A site made entirely of loops poses an awkward chemical problem: a binder must cover scattered hydrophobic side chains while satisfying backbone groups and charges that would otherwise interact with water. Here a nanobody meets such a site on reactive intermediate/imine deaminase. All structures and outcomes below are computed, not measured in an assay.

Target sequence: MSRQVIHTENAPAAIGTYSQAILVDNTLYLSGQIGLDPYSMELVEGIEAQIRRVFDNLKAVCEAAGGSLADIAKLNIFLTDLSNFQLVNQIMGEYFAQPYPARAALGVASLPKGALVEMDGIVIINQ

Starting nanobody: QVQLQESGGGLVQAGGSLRLSCAASGSISSNALMGWYRQAPGKQREFVAISSNVGAKYAGSVKGRFTISRDNAKNTVYLQMNSLEPEDTAVYYCNVWDGPYDYWGQGTQVTVSA

The predicted pose of the binder on its target:
Amino acid sequence: MSRQVIHTENAPAAIGTYSQAILVDNTLYLSGQIGLDPYSMELVEGIEAQIRRVFDNLKAVCEAAGGSLADIAKLNIFLTDLSNFQLVNQIMGEYFAQPYPARAALGVASLPKGALVEMDGIVIINQ
Amino acid sequence: QVQLQESGGGLVQAGGSLRLSCAASGSISSNALMGWYRQAPGKQREFVAISSNVGAKYAGSVKGRFTISRDNAKNTVYLQMNSLEPEDTAVYYCNVWDGPYDYWGQGTQVTVSA
């Protein structure tokens, strides 16, 4: 069984007691991503921009592990306002093709840095 | 509510040093991230350095010249700026990121003359 810390400069730096992701054999465990810009380390403004930034950050981490968004098996979506789930569904159509990942969406009281959306997931790398 | 008080800015000649301080009033968790950003005239604000209770991260342009440190007993973060260059001229902002809360200071001017 192998265990590898995944890191990329193309996603926000992991400054704290966590890694951007951990790869165990062919299974990648993604840390939660908020709409933080990896260069500026600031949260992008607005729910639509944050959703896109989250997908871009997850994509970068998947790619650093040798995979892609298409390899996500399970995606967890956390929203401070669950009415924005419709917008998540719309934007997912731009980032994913069938078959879509398994998914959960939850309303939460708050997210880090006052973010409007956070997502994490489990990825299966088949190479 | 948390308020941030920056100090230590000023005018310095190229090659010189300054030490910035930022004291946080009110209650912040021990896990809070404390750091510094800067904004030069006509430019977007940019990341400089950030510290947690287990590590620190620096922007590439300041790595090796600037050092972030903190005194948790005083809820204070410091930025030691050495080998200053005119390009370091900016307003420096303290930032505290404590869970869902994102606090900013008013900024302190650093001017580096040639």

Numbering runs sequentially along each chain rather than following an antibody scheme. Initially, the binder's CDR2 loop lies against target Ala13, Ile15, Gly16 and Thr17. Its CDR3 meets target Ile34, Leu36 and the loop around Lys113, while its framework covers target Ser40 to Glu42.

Round 1 introduces V54I/G99E/D102Y. Binder Val54 rests on target Gly16 and Thr17, while binder Gly99 and Asp102 hold target Lys113 through a backbone hydrogen bond and a salt bridge, respectively. Incorporating these mutations is predicted to reduce affinity sharply. No reliable pose emerges, and the starting design stays. Losing the salt bridge may contribute, but the mutations cannot be judged separately.

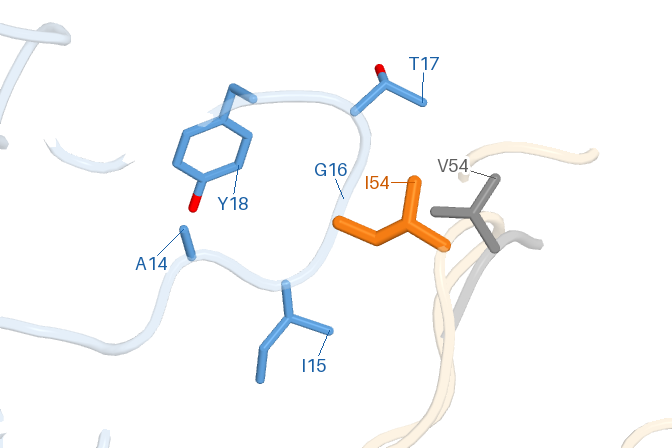
V54I is overlaid on the earlier pose near target Gly16 and Thr17, with the old side chain gray, the new one orange and target residues blue. These views use one predicted model apiece and draw its polar contacts as dashes; the text follows the consensus of the predictions, so the two can differ.

Round 2 tries S52D/G99Q. Binder Ser52 touches target Ile15, and binder Gly99 bonds to the backbone of target Lys113. In this variant, predicted recognition of the target is far poorer. Its placement is uncertain, perhaps because a charge sits badly beside isoleucine or because CDR3 needs glycine's flexibility.

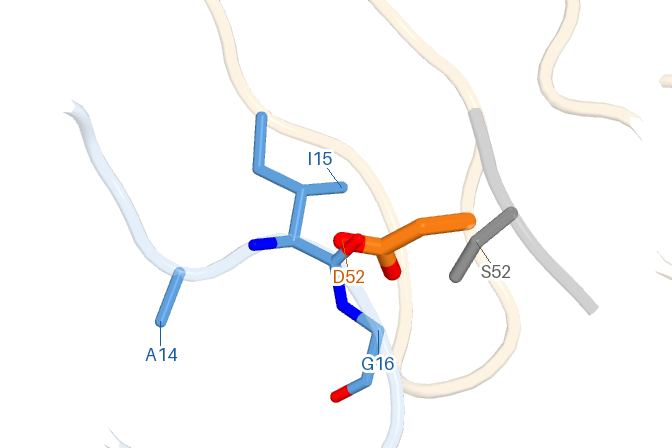
S52D is overlaid on the earlier pose beside target Ala14, Ile15 and Gly16.

Round 3 makes S52F/K57Y/P100H. Binder Ser52 and Lys57 both touch target Ile15, the lysine also reaching Ala13, while binder Pro100 contacts target Ser110 and bonds to the Gly114 backbone. Versus the best design so far, the variant is expected to bind much worse. The modelled complex is unreliable, although the added aromatic rings could plausibly crowd the interface.

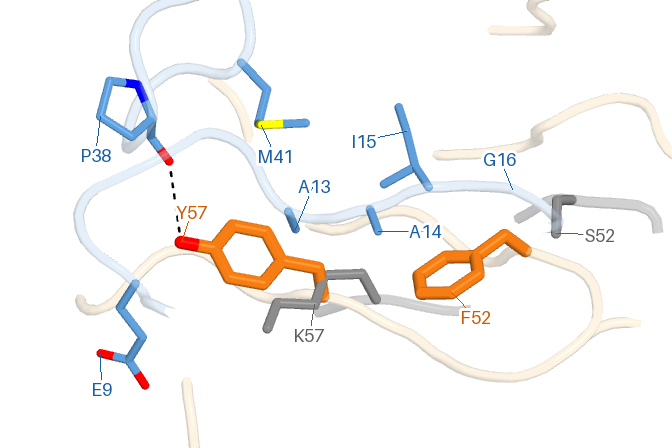
K57Y and S52F appear with target residues including Glu9, Ala13 and Ile15.

Round 4 tests K57I/N95W. Binder Lys57 lies against target Ala13 and Ile15, and binder Asn95 only grazes target Lys113. In silico, affinity declines steeply relative to the best design so far. No new contacts can be trusted. A lightly contacting position may still lack room for tryptophan, or the lysine may be missed.

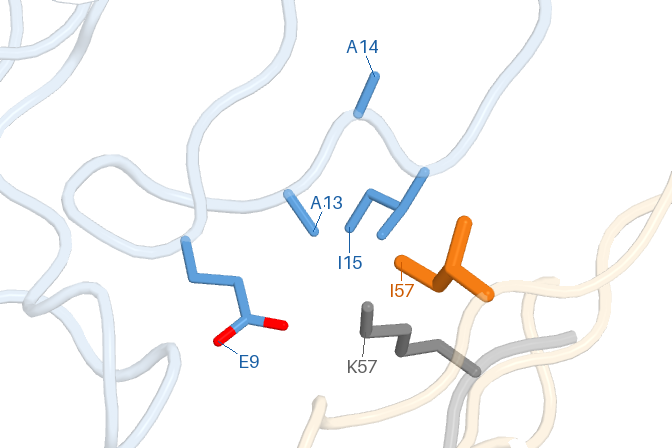
K57I is shown with target Glu9 and Ala13 to Ile15.

Round 5 brings I50L/G55S. Binder Ile50 touches target Ile15, whereas binder Gly55 has no consistent partner. With these mutations, the nanobody is predicted to be a better binder, and it becomes the best design so far. Leu50 keeps the contact with target Ile15, and Ser55 hydrogen-bonds to the backbone of target Gly16. That new bond is a plausible cause, though neither mutation is tested alone.

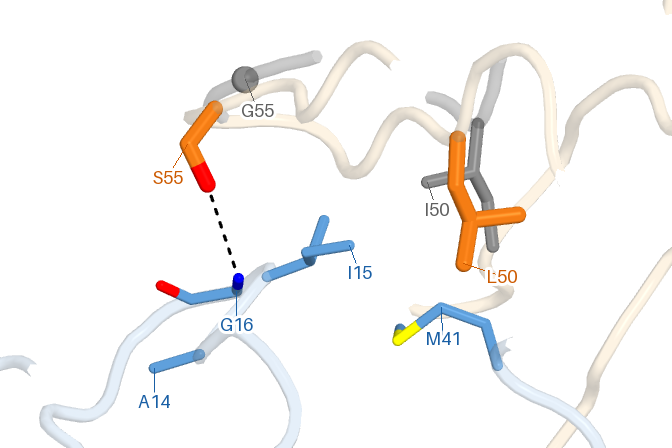
I50L and G55S are shown with target Ile15, Gly16 and Met41.

Round 6 applies S52R to this design, replacing a serine that sits against target Ile15. Versus the best design so far, the variant is predicted to be much the weaker binder. It finds no dependable pose, which suggests that a long, charged side chain does not fit beside this hydrophobic residue.

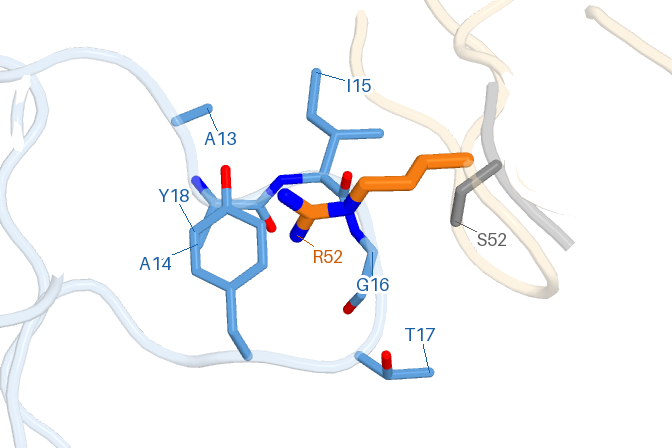
S52R is overlaid on the earlier pose along target Ala13 to Tyr18.

Round 7 tests W97D. Binder Trp97 nestles among target Ile34, Leu36, Pro112 and Lys113. Incorporating W97D is expected to reduce affinity greatly. The binding geometry becomes uncertain, probably because a small carboxylate cannot replace a broad ring on a largely nonpolar patch and is costly to strip of water.

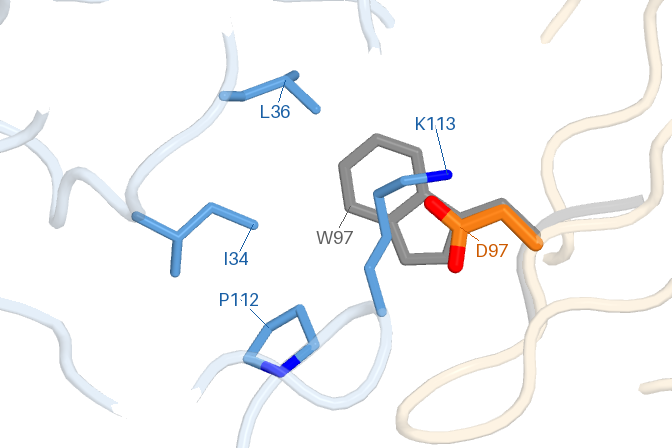
W97D is shown with target Ile34, Leu36, Pro112 and Lys113.

Round 8 combines S52I/N95Y/D102M. Binder Ser52 contacts target Ile15, while binder Asn95 brushes target Lys113 and binder Asp102 pairs with its charge. Modelled recognition of the target is far poorer in this variant, with no convincing pose. Methionine cannot form a salt bridge, and extra bulk at the other positions may add to the cost.

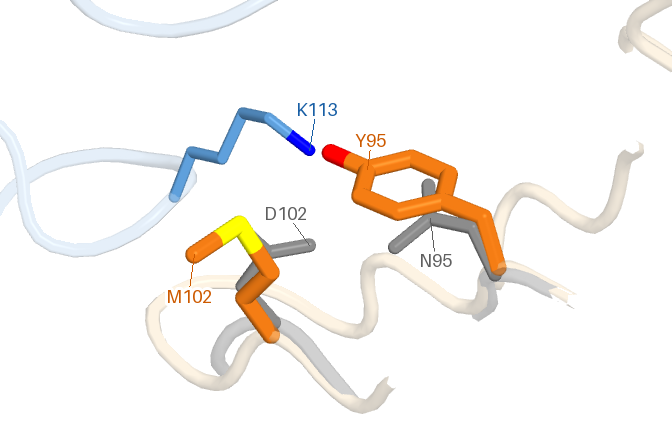
D102M and N95Y are overlaid on the earlier pose near target Lys113.

Round 9 makes L33M in CDR1, where the leucine touches target Ile15. Versus the best design so far, L33M is predicted to bind better, and it is carried forward. Met33 still contacts target Ile15, and binder Ser52 and Ser55 now hydrogen-bond to that residue's backbone, Ser55 leaving target Gly16. Binder Lys57 loses its contact with target Ile15 and a salt bridge it had formed with target Glu9. Flexible methionine may let the neighboring CDR2 settle more favorably.

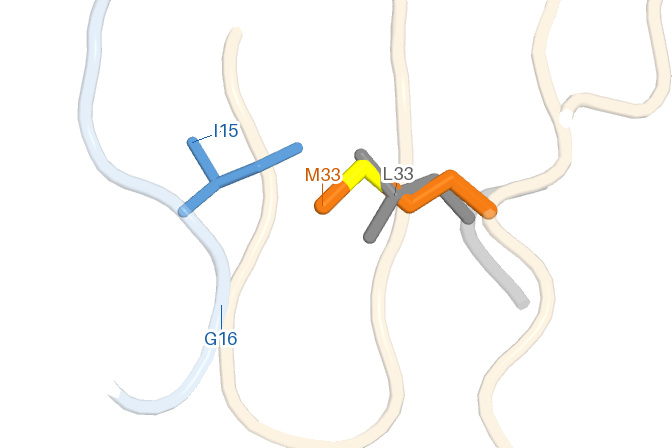
L33M is shown beside target Ile15 and Gly16.

Round 10 tries L50F, changing another leucine that rests on target Ile15. In silico, affinity falls far below that of the best design so far. Phe50 still touches target Ile15, and binder Lys57 regains its contact there, so the contacts do not explain the loss. The ring may simply be too bulky.

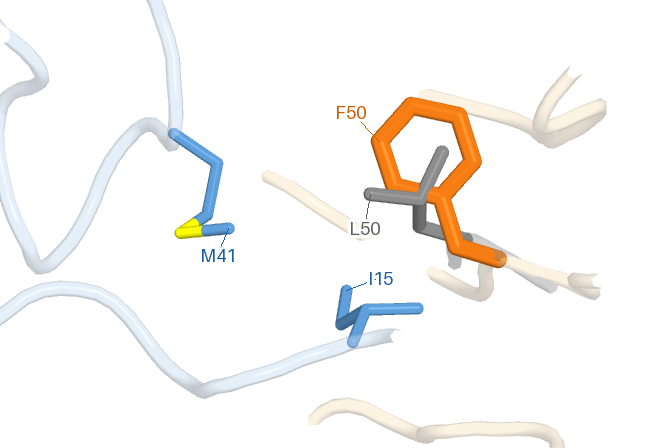
L50F is shown with target Ile15 and Met41.

Round 11 introduces S52N/K57R/G99A. Binder Ser52 and Gly99 bond to the backbones of target Ile15 and Lys113, respectively, and binder Lys57 now lies against target Ala13 and Met41. The prediction is a much poorer binder than the best design so far, without a well-defined pose. Each mutation is chemically modest, but each adds volume where space may be tight.

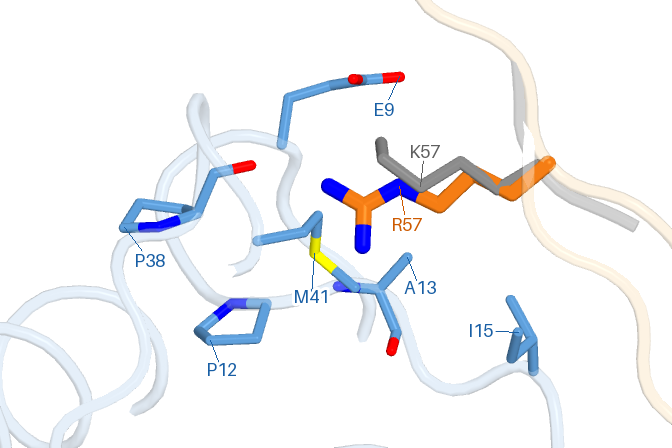
K57R is overlaid on the earlier pose near target Glu9, Ala13, Pro38 and Met41.

Round 12 tests S55P/W97Y/D102E. Binder Ser55 bonds to the backbone of target Ile15, binder Trp97 covers the patch around target Leu36, and binder Asp102 pairs with target Lys113. Versus the best design so far, this variant is computed to be far the weaker binder. Its placement is unresolved. Proline removes hydrogen-bond donors, and preserving aromaticity or charge elsewhere need not preserve fit.

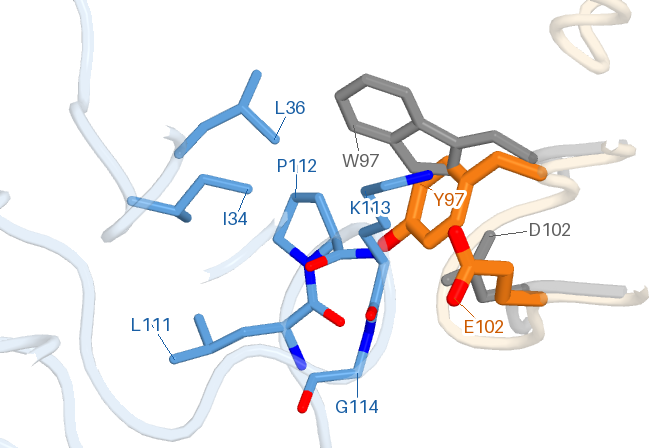
W97Y and D102E are overlaid on the earlier pose near target Ile34, Leu36 and Lys113.

Round 13 makes M33F/L50I/S52G. Binder Met33 and Leu50 lean on target Ile15, and binder Ser52 bonds to its backbone. Incorporating these mutations is predicted to boost affinity, giving a new best design so far. Phe33 covers target Ile15 and Gly16, the restored Ile50 stays against Ile15, and Gly52 hardly reaches it. Binder Asn53, Val54 and Ser55 now make backbone-to-backbone hydrogen bonds with target Ile15, replacing the earlier serine bonds. Glycine may allow a closer approach while phenylalanine broadens the packing, but their shares are unknown.

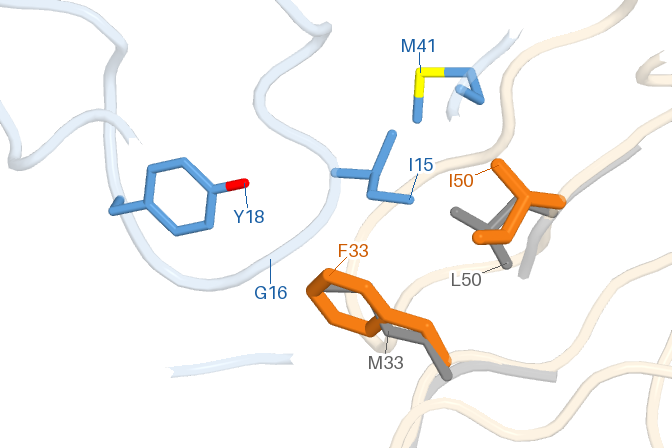
M33F and L50I are shown with target Ile15, Gly16, Tyr18 and Met41.

Round 14 tries V54T/P100N/D102L. Binder Val54 bonds to target Ile15 and touches Gly16 and Thr17, binder Pro100 bonds to target Gly114, and binder Asp102 pairs with target Lys113. In this variant, predicted recognition is much poorer, and no trustworthy pose results. Loss of the charge pair or of proline's rigidity could be responsible.

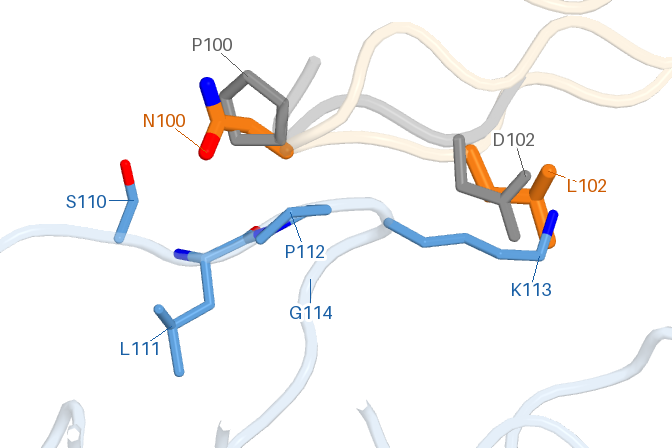
P100N and D102L are overlaid on the earlier pose along target Ser110 to Gly114.

Round 15 introduces I50N/D102I, where binder Ile50 contacts target Ile15 and binder Asp102 forms the salt bridge to target Lys113. Versus the best design so far, the variant is expected to bind far worse. Its contacts cannot be assigned, but both mutations look mismatched: a polar group replaces a hydrophobic contact, and a hydrocarbon replaces a complementary charge.

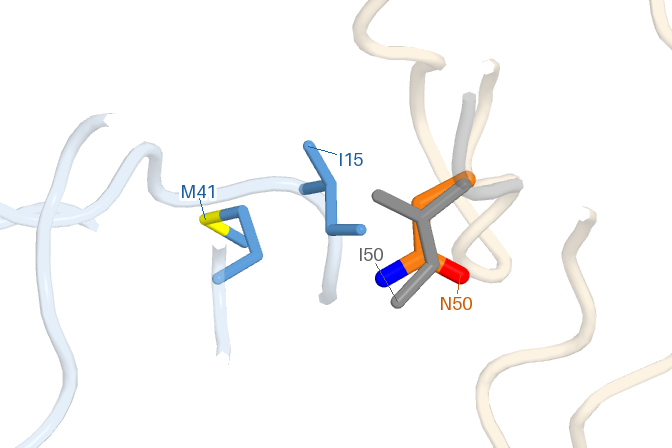
I50N is shown with target Ile15 and Met41.

Round 16 combines G52R/S55P/N95D. Binder Gly52 skims target Ile15, binder Ser55 pairs with its backbone, and binder Asn95 grazes target Lys113. In silico, affinity drops sharply relative to the best design so far, leaving no reliable pose. Arginine's bulk and proline's missing amide hydrogen could each disrupt the CDR2 backbone pairing.

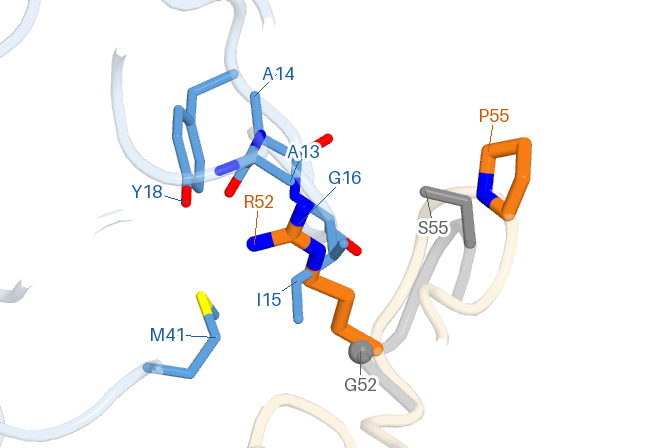
G52R and S55P are overlaid on the earlier pose near target Ala14, Ile15 and Gly16.

The overall best design comes from round 13. It differs from the start by L33F/S52G/G55S and is predicted to bind far better.

Final nanobody: QVQLQESGGGLVQAGGSLRLSCAASGSISSNAFMGWYRQAPGKQREFVAISGNVSAKYAGSVKGRFTISRDNAKNTVYLQMNSLEPEDTAVYYCNVWDGPYDYWGQGTQVTVSA

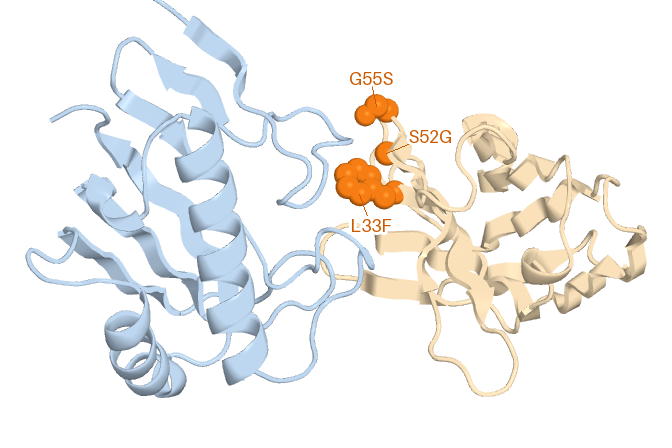
The whole final complex shows the target in pale blue and the binder in pale orange, with side chains that differ from the start as orange spheres.

The predictions favor a binder that surrounds target Ile15 with hydrophobic side chains while hydrogen-bonding to its backbone. On the binder, that means phenylalanine or methionine at 33, isoleucine or leucine at 50, glycine or serine at 52, and serine at 55, with the backbone of 53 to 55 free to pair.

They also favor keeping binder Trp97 on the nonpolar patch and binder Asp102 opposite target Lys113, with binder Gly99 and Pro100 supplying backbone bonds and binder Lys57 reaching target Glu9. Of these, only Trp97 is tested alone. The binder's framework residues Tyr37, Arg45 and Phe47 contact target Ser40 to Glu42 but are never varied. The clearest things to avoid are phenylalanine at 50, arginine at 52 and aspartate at 97, while combined mutations also caution against proline at 55, other large residues at 52 and replacing Asp102.